User: An asparagine at the end of a helix lies where both chains of an antibody Fv meet my target, a DUF4160 domain-containing protein from Bacteroidales.

The target is: MGQIAFLRMFMLVSVPTDVNDNRRHLHVFRKGGRHLHSAAKIWIEKNGEPCVEIAESTLSAKENNLLVEAIRRHWNFINDQITKTFNGEKTMVKNIEK

The starting Fv is: VH: QVQLQESGPGLVKPSETLSLTCTVSGFSLTNYGLHWVRQAPGKGLEWLGVIDAYGITRYNTPFTSRLTISVDTSKNQFSLKLSSVTAADTAVYYCARLRTPSDAHWGQGTLVTVSS VL: EIVLTQSPDFQSVTPKEKVTITCRASQSVGGYLHWYQQKPDQSPKLLIKHANQLQSGIPSRFSGSGSGTDFTLTINSLEAEDAATYYCQQHNGSSITFGQGTKLEIK

This is the structural model for those sequences.
């Protein structure tokens, strides 16, 4: 399970899975807490093309928008880190606020 | 110069455990995972699983109950154990570092025959 | 599980002719489809990555195309050294699958 980015109080994590969704996505956790479940799941592509949209979220609309915009700004980095996760490679963690 | 070399016994009896080692050099084990792929004689390639840079394993579904992949970083060695083998497990076994888009590095492969 | 189906399984080809091999995925794999060449008693060799990117050191007579579910490997002027088995491979997710292979022989 690879941490790949953080934004303020959020940690973005890529998890390789064999589940039915073949769409690349991220799980979002609040930093500093012990969370058994992610606060959000965010798609980052659709059919191989960039497309950032919320799949599931317990966050506010403002928080969701912040995450979506940050992921869009850093899309190439994020997509590359997800590829590394699939290949079993070590990921880098990047602050995506700016 | 990335190098991968499989080793282990060439003959295993049915119902026993197949055990292989992959010795690697030329890259950091803390940054890359290692995949195992096999190929039965005259057949295609079959992915078995991976152990990632964090030591977490993922196995192809048919093998989840029989397959164990592990690493010993002090020896630059990865291991594969496949339990309860049958003749259907006769194959050439490869270890590989599969890093797309940049590269793919395969060992030479080692034939394991399951026969009584 | 994503199943990759290649066509044809086998082809006998005259040198200098154009060869086309197809790979169809049971689900979209985007552009994360790769092609390997394997000669007898050798390890697989990566030819094309990400559907259409030629690997360094591979002759330009090899090319790839497609996205989503339908992919093609083309050899524009077959050489004798191209006799081998060719596999498509997908890696868009936590698992890897290979096509069943296409064996090319030279007449």
């Amino acid at each position: 399970m690879g941490q790949i980015a953080f934004l303020r109080m959020f940690m973005l994590v890529s998890v390789p899975t064999d589940v039915n969704d073949n769409r690349r996505h991220l799980h979002v956790f609040r930093k500093g807490g012990r969370h058994l479940h992610s606060a959000a799941k965010i798609w980052i592509e659709k059919n191989g093309e960039p497309c950032v949209e919320i799949a599931e979220s317990t966050l506010s609309a403002k928080e969701n928008n912040l995450l979506v915009e940050a992921i869009r700004r850093h899309w190439n980095f994020i997509n590359d880190q997800i590829t590394k996760t699939f290949n079993g490679e070590k990921t880098m963690v990047k602050n995506i606020e700016k | 110069q990335v190098q991968l070399q499989e080793s282990g016994p060439g003959l295993v009896k049915p119902s026993e455990t197949l055990s292989l080692t992959c010795t690697v050099s030329g890259f950091s084990l803390t940054n890359y995972g290692l995949h195992w792929v096999r190929q039965a004689p005259g057949k295609g390639l079959e992915w078995l699983g991976v152990i990632d840079a964090y030591g977490i394993t993922r196995y192809n579904t048919p093998f989840t109950s029989r397959l164990t992949i592990s690493v010993d970083t002090s020896k630059n060695q990865f291991s594969l154990k496949l339990s309860s083998v049958t003749a259907a497990d006769t194959a050439v076994y490869y270890c590989a570092r599969l890093r797309t888009p940049s590269d793919a590095h395969w060992g030479q492969g080692t034939l394991v025959t399951v026969s009584s | 599980e994503i199943v990759l189906t290649q066509s044809p399984d086998f082809q006998s080809v005259t040198p200098k002719e154009k060869v086309t091999i197809t790979c169809r995925a049971s689900q979209s794999v985007g552009g994360y489809l790769h092609w390997y060449q394997q000669k007898p008693d050798q390890s697989p060799k990566l030819l094309i990555k990400h559907a259409n990117q030629l690997q360094s050191g591979i002759p330009s007579r090899f090319s790839g195309s497609g996205s989503g579910t339908d992919f093609t490997l083309t050899i524009n002027s077959l050489e004798a050294e191209d006799a081998a088995t060719y596999y498509c491979q997908q890696h868009n997710g936590s698992s890897i699958t290979f096509g069943q292979g296409t064996k090319l022989e030279i007449k």

How do they fit together?

Expert: That asparagine is N87, and every structure and outcome here is predicted rather than measured. Numbering runs sequentially along each chain. Binder residues carry HC (heavy chain) or LC (light chain), and unprefixed residues are the target's. Both chains hydrogen-bond to N87. The HC follows the next loop, G88 to T91, while the LC reaches N22, R24 and N79.

User: What does HC R58->Y do in CDR-H2?

Expert: It comes out behind the start in the prediction. The arginine rests against P16 and hydrogen-bonds to the F86 backbone. The tyrosine variant cannot be placed reliably, so losing that bond is only a possible cause.

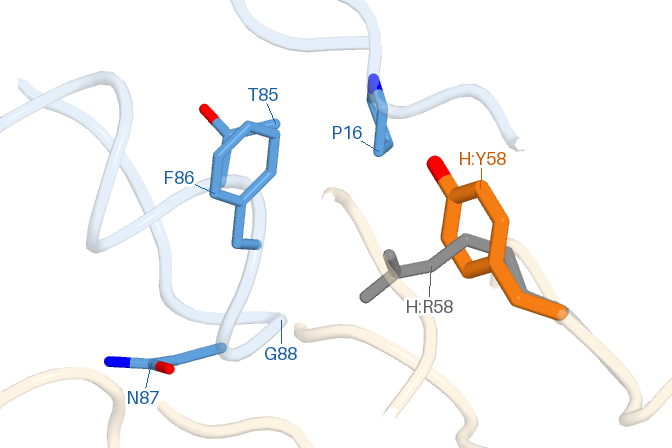
HC R58->Y is overlaid on the earlier pose near P16 and F86, with the old side chain gray, the new one orange and target residues blue. In every panel, a dashed line is a polar contact in that particular model; only those that persist from model to model count as bonds in the text.

User: And HC N31->V, in CDR-H1?

Expert: It comes out level, so the start remains the running best. Both residues bond to K90 backbone to backbone, which probably makes the side chain less important.

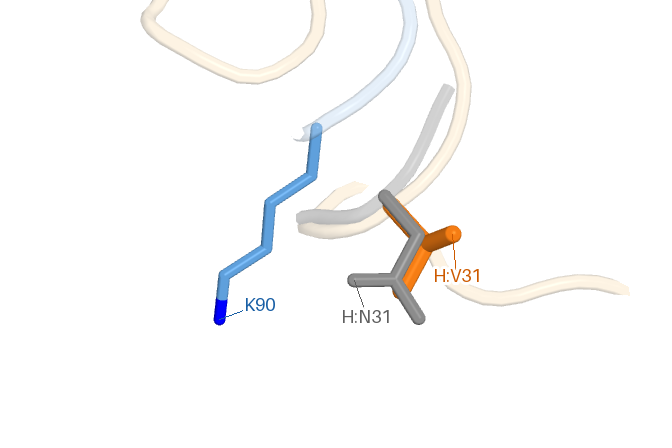
HC N31->V is shown beside K90.

User: How does HC R58->P fare?

Expert: The prediction puts it behind, with no dependable pose. Proline, like tyrosine, lacks arginine's flexible, hydrogen-donating reach toward the F86 backbone, which may explain both results.

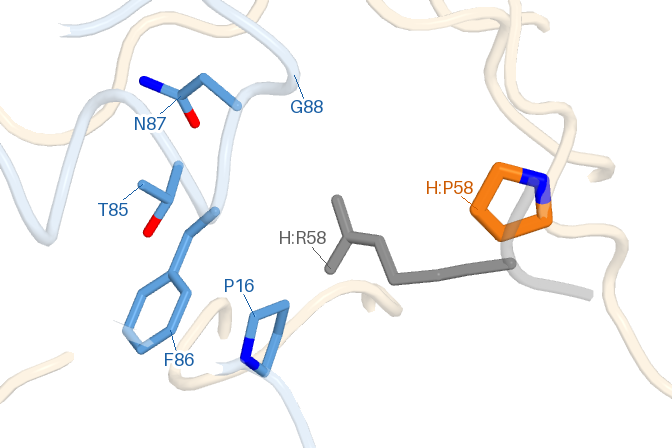
HC R58->P is shown with P16, T85 and F86.

User: What about LC G93->V in CDR-L3?

Expert: This edit comes out ahead and joins the running best. Glycine only grazes F86, whereas valine settles against N22. Elsewhere, HC H35 gains packing with N87, LC Q27 with N22 and LC S28 with N47, and HC R99 no longer sits near the like-charged K84. Valine may fill spare room and stiffen the loop, improving the wider fit.

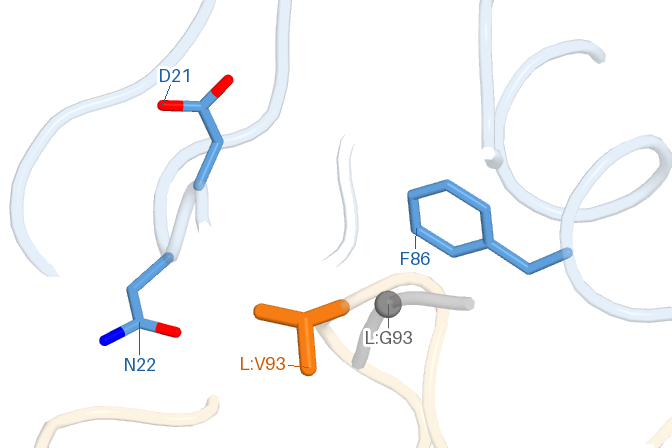
LC G93->V appears with D21, N22 and F86.

User: What happens with HC Y54->D in CDR-H2?

Expert: It falls far behind in the prediction. The tyrosine lies against K90 and hydrogen-bonds to the backbone and side chain of T91. Aspartate could in principle attract the lysine, but no trustworthy pose emerges. The ring's surface and reach probably matter more than charge.

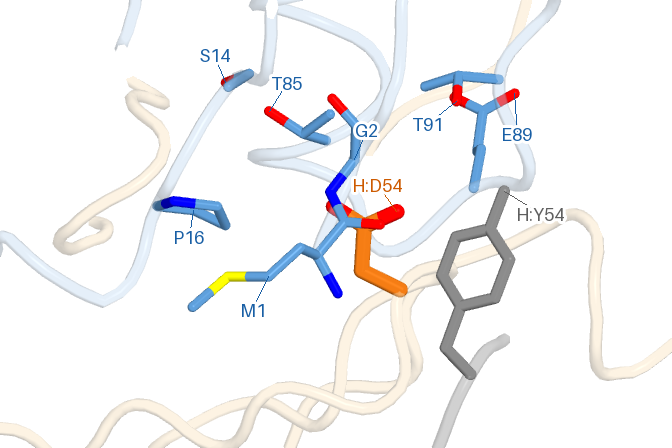
HC Y54->D is overlaid on the earlier pose near E89 and T91.

User: And LC H91->N, in CDR-L3?

Expert: It comes out ahead and is carried forward. Histidine presses against F86 and N87, bonding to the F86 backbone and to N87. Asparagine gives up that packing and the F86 bond, but keeps the N87 bond and its own backbone's bond to R24. LC Y32 now also meets T83, so the smaller residue may let the LC sit more comfortably against the helix.

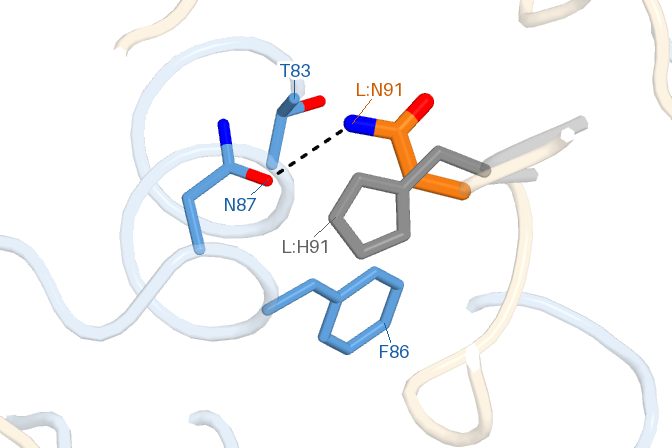
LC H91->N is shown with T83, F86 and N87.

User: Does LC S28->H in CDR-L1 change anything?

Expert: The prediction is about even, and serine stays. Either residue touches N47 and bonds to its backbone, so the ring appears to add little.

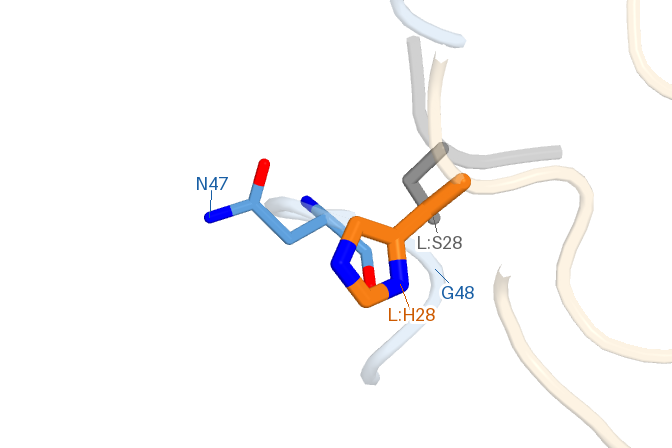
LC S28->H appears beside N47 and G48.

User: How about LC S94->I in CDR-L3?

Expert: That trial ends far behind the running best. Serine nestles against P16 and F86 and hydrogen-bonds to the P16 backbone. Isoleucine is bulkier and has no hydroxyl, a plausible problem, though its pose is too uncertain to confirm this.

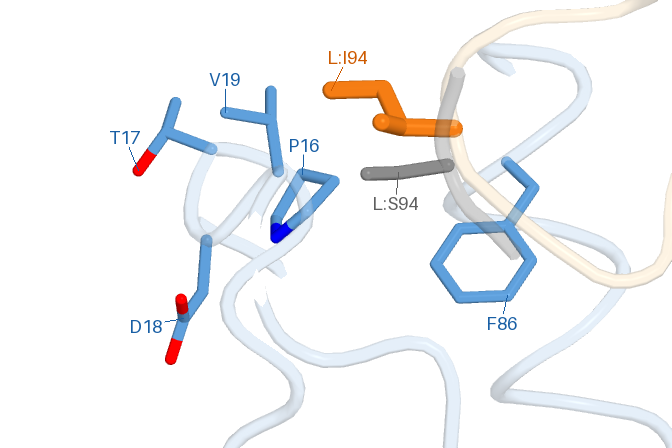
LC S94->I is shown among P16, V19 and F86.

User: What does HC T100->S do in CDR-H3?

Expert: It comes out level and is not kept. Threonine touches T83, bonds to N87 and uses its backbone to bond to E89. Serine keeps only the E89 bond and leans on K84 instead, apparently a fair exchange.

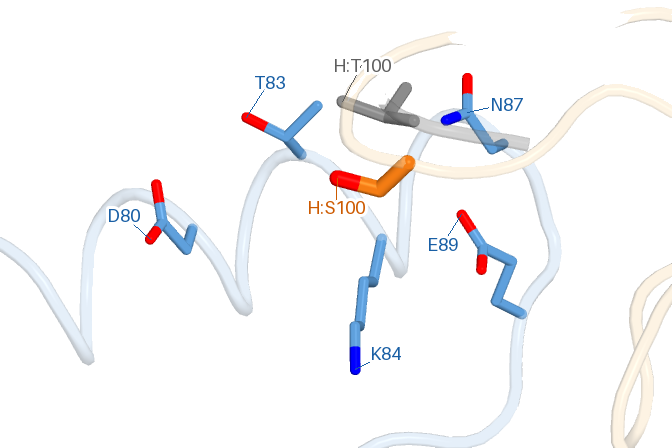
HC T100->S appears with T83, K84, N87 and E89.

User: And LC G30->S, in CDR-L1?

Expert: The prediction hardly moves, so glycine stays. Both residues merely brush G48. A hydrogen bond from LC N92 to R24 disappears without evident cost.

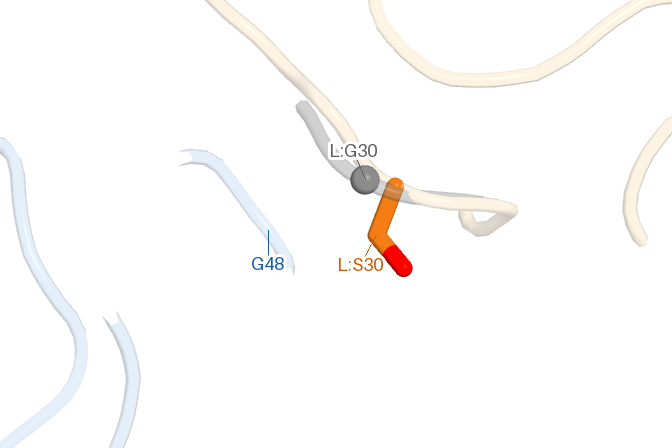
LC G30->S is shown beside G48.

User: What comes of HC R99->T in CDR-H3?

Expert: Threonine comes out ahead in the prediction and enters the running best. The arginine forms a salt bridge with E89 in the starting design, but by this stage simply rests against it, as threonine does. The contacts do not explain the gain.

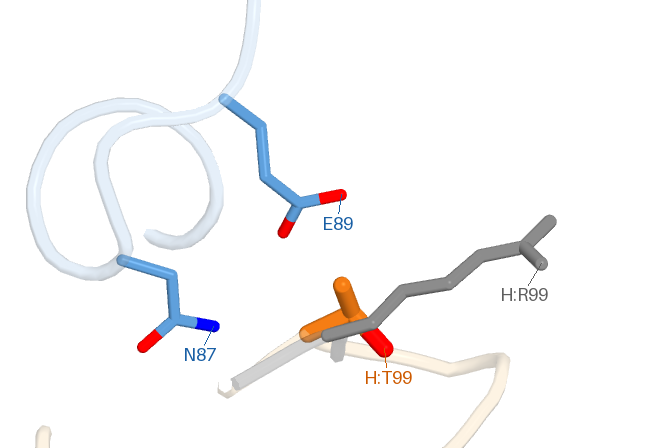
HC R99->T appears with N87 and E89.

User: How does HC Y32->R do in CDR-H1?

Expert: It lands far behind. Tyrosine's packing against E89 gives way to a salt bridge with the same residue. A charge pair must compete with water, and here it seems a poor substitute for the ring.

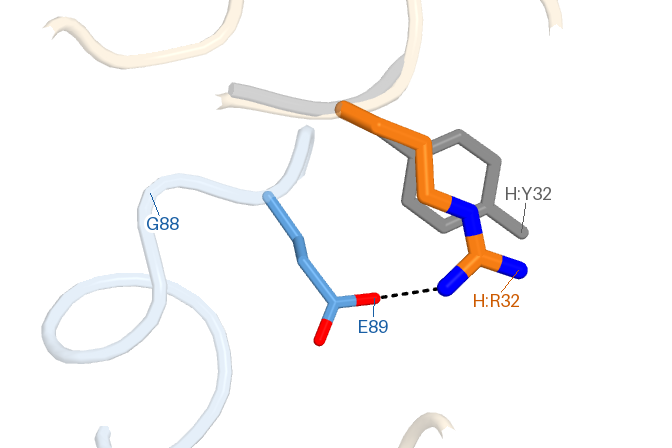
HC Y32->R is shown with G88 and E89.

User: And HC D52->T, in CDR-H2?

Expert: The prediction places it far behind. Aspartate and threonine both sit against G88, so the contacts leave the drop unexplained.

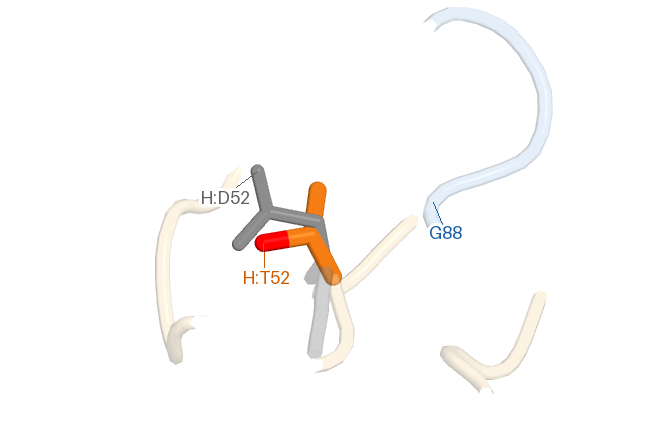
HC D52->T appears beside G88.

User: What about LC S94->L?

Expert: Leucine comes out far behind. It still touches F86 but loses serine's packing and hydrogen bond with P16. HC R58 also parts from T17, and LC Q27 loses its bond to the N22 backbone. Together with isoleucine, this suggests a tight spot suited to a small, polar residue.

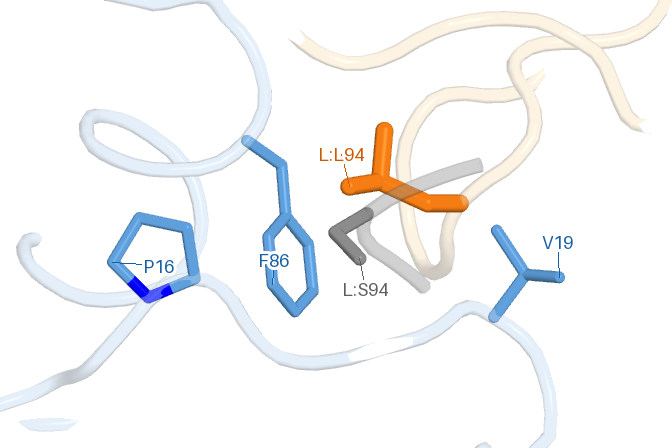
LC S94->L is shown with P16, V19 and F86.

User: Where does HC H35->N, in CDR-H1, end up?

Expert: Far behind in the prediction. Asparagine preserves histidine's bond to the N87 backbone but not its packing against that residue, and HC T99 loses touch with E89. The ring probably supplies a close fit that the bond alone cannot.

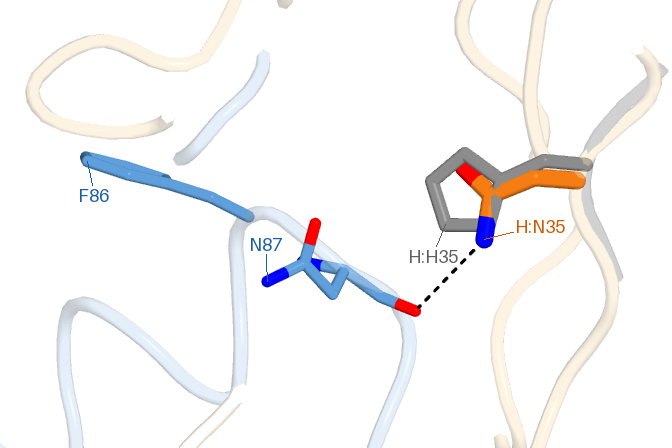
HC H35->N appears with F86 and N87.

User: What does HC T100->K do?

Expert: It comes out behind. Lysine keeps the backbone bond to E89 and adds a salt bridge to D80, but gives up T83 and N87. Serine loses those too without penalty, so lysine's length or charge is the likelier cause.

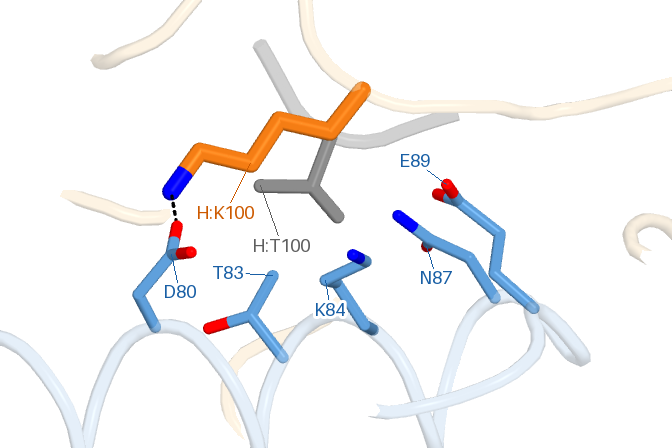
HC T100->K is shown with D80, T83, N87 and E89.

User: And LC Y32->N, in CDR-L1?

Expert: It draws level with the running best, which keeps its tyrosine. The ring lies against R24 and T83 and the residue bonds to N79, whereas asparagine only skims R24 and T83. HC T99's packing with E89 also goes, as do hydrogen bonds from LC Q27 to N22 and from the LC N91 backbone to R24. Why these losses cost so little is unclear.

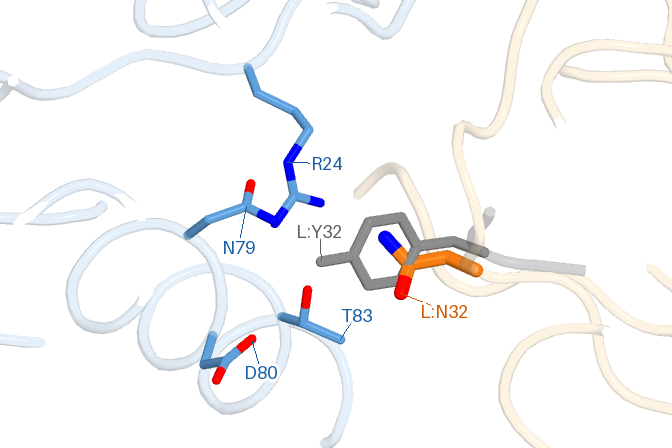
LC Y32->N appears with R24, N79 and T83.

User: How does LC Y32->D compare?

Expert: It comes out far behind the running best. Aspartate trades tyrosine's contacts for a salt bridge with R24 and a hydrogen bond to T83, while HC T99 loses E89 and LC N91 loses R24. The similarly sized asparagine tolerates those losses, so the negative charge may be responsible, perhaps because D80 is nearby.

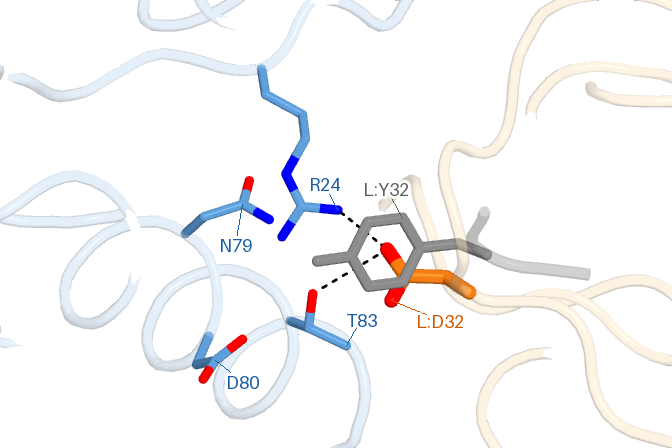
LC Y32->D is shown with R24, D80 and T83.

User: Which design is best overall?

Expert: The one carrying LC G93->V, LC H91->N and HC R99->T. It comes out far ahead of the start in the prediction, and its interface is modelled with moderate confidence.

Its sequence is: VH: QVQLQESGPGLVKPSETLSLTCTVSGFSLTNYGLHWVRQAPGKGLEWLGVIDAYGITRYNTPFTSRLTISVDTSKNQFSLKLSSVTAADTAVYYCARLTTPSDAHWGQGTLVTVSS VL: EIVLTQSPDFQSVTPKEKVTITCRASQSVGGYLHWYQQKPDQSPKLLIKHANQLQSGIPSRFSGSGSGTDFTLTINSLEAEDAATYYCQQNNVSSITFGQGTKLEIK

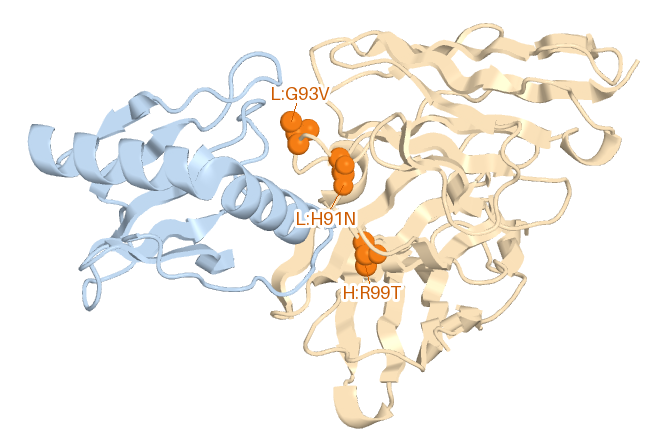
The whole final complex shows the target in pale blue and the binder in pale orange, with side chains that differ from the start as orange spheres.

User: So what does this target want from a binder?

Expert: The predictions favor a close fit around F86, N87 and the following loop. On the HC, that means rings at H35, Y32 and Y54, against N87, E89 and K90 respectively. They also favor aspartate at HC 52, arginine at HC 58 reaching the helix backbone, threonine at HC 99 and a small hydroxyl side chain at HC 100.

On the LC, they favor asparagine at 91 bonding to N87, valine at 93 against N22 and serine at 94 beside P16. HC 31, LC 28 and LC 30 each tolerate the substitution tried, and LC 32 accepts tyrosine or asparagine.

They disfavor bulky hydrophobic residues at LC 94 and aspartate at HC 54. They also disfavor trading packing for a salt bridge, which comes out behind at HC 32, HC 100 and LC 32 alike.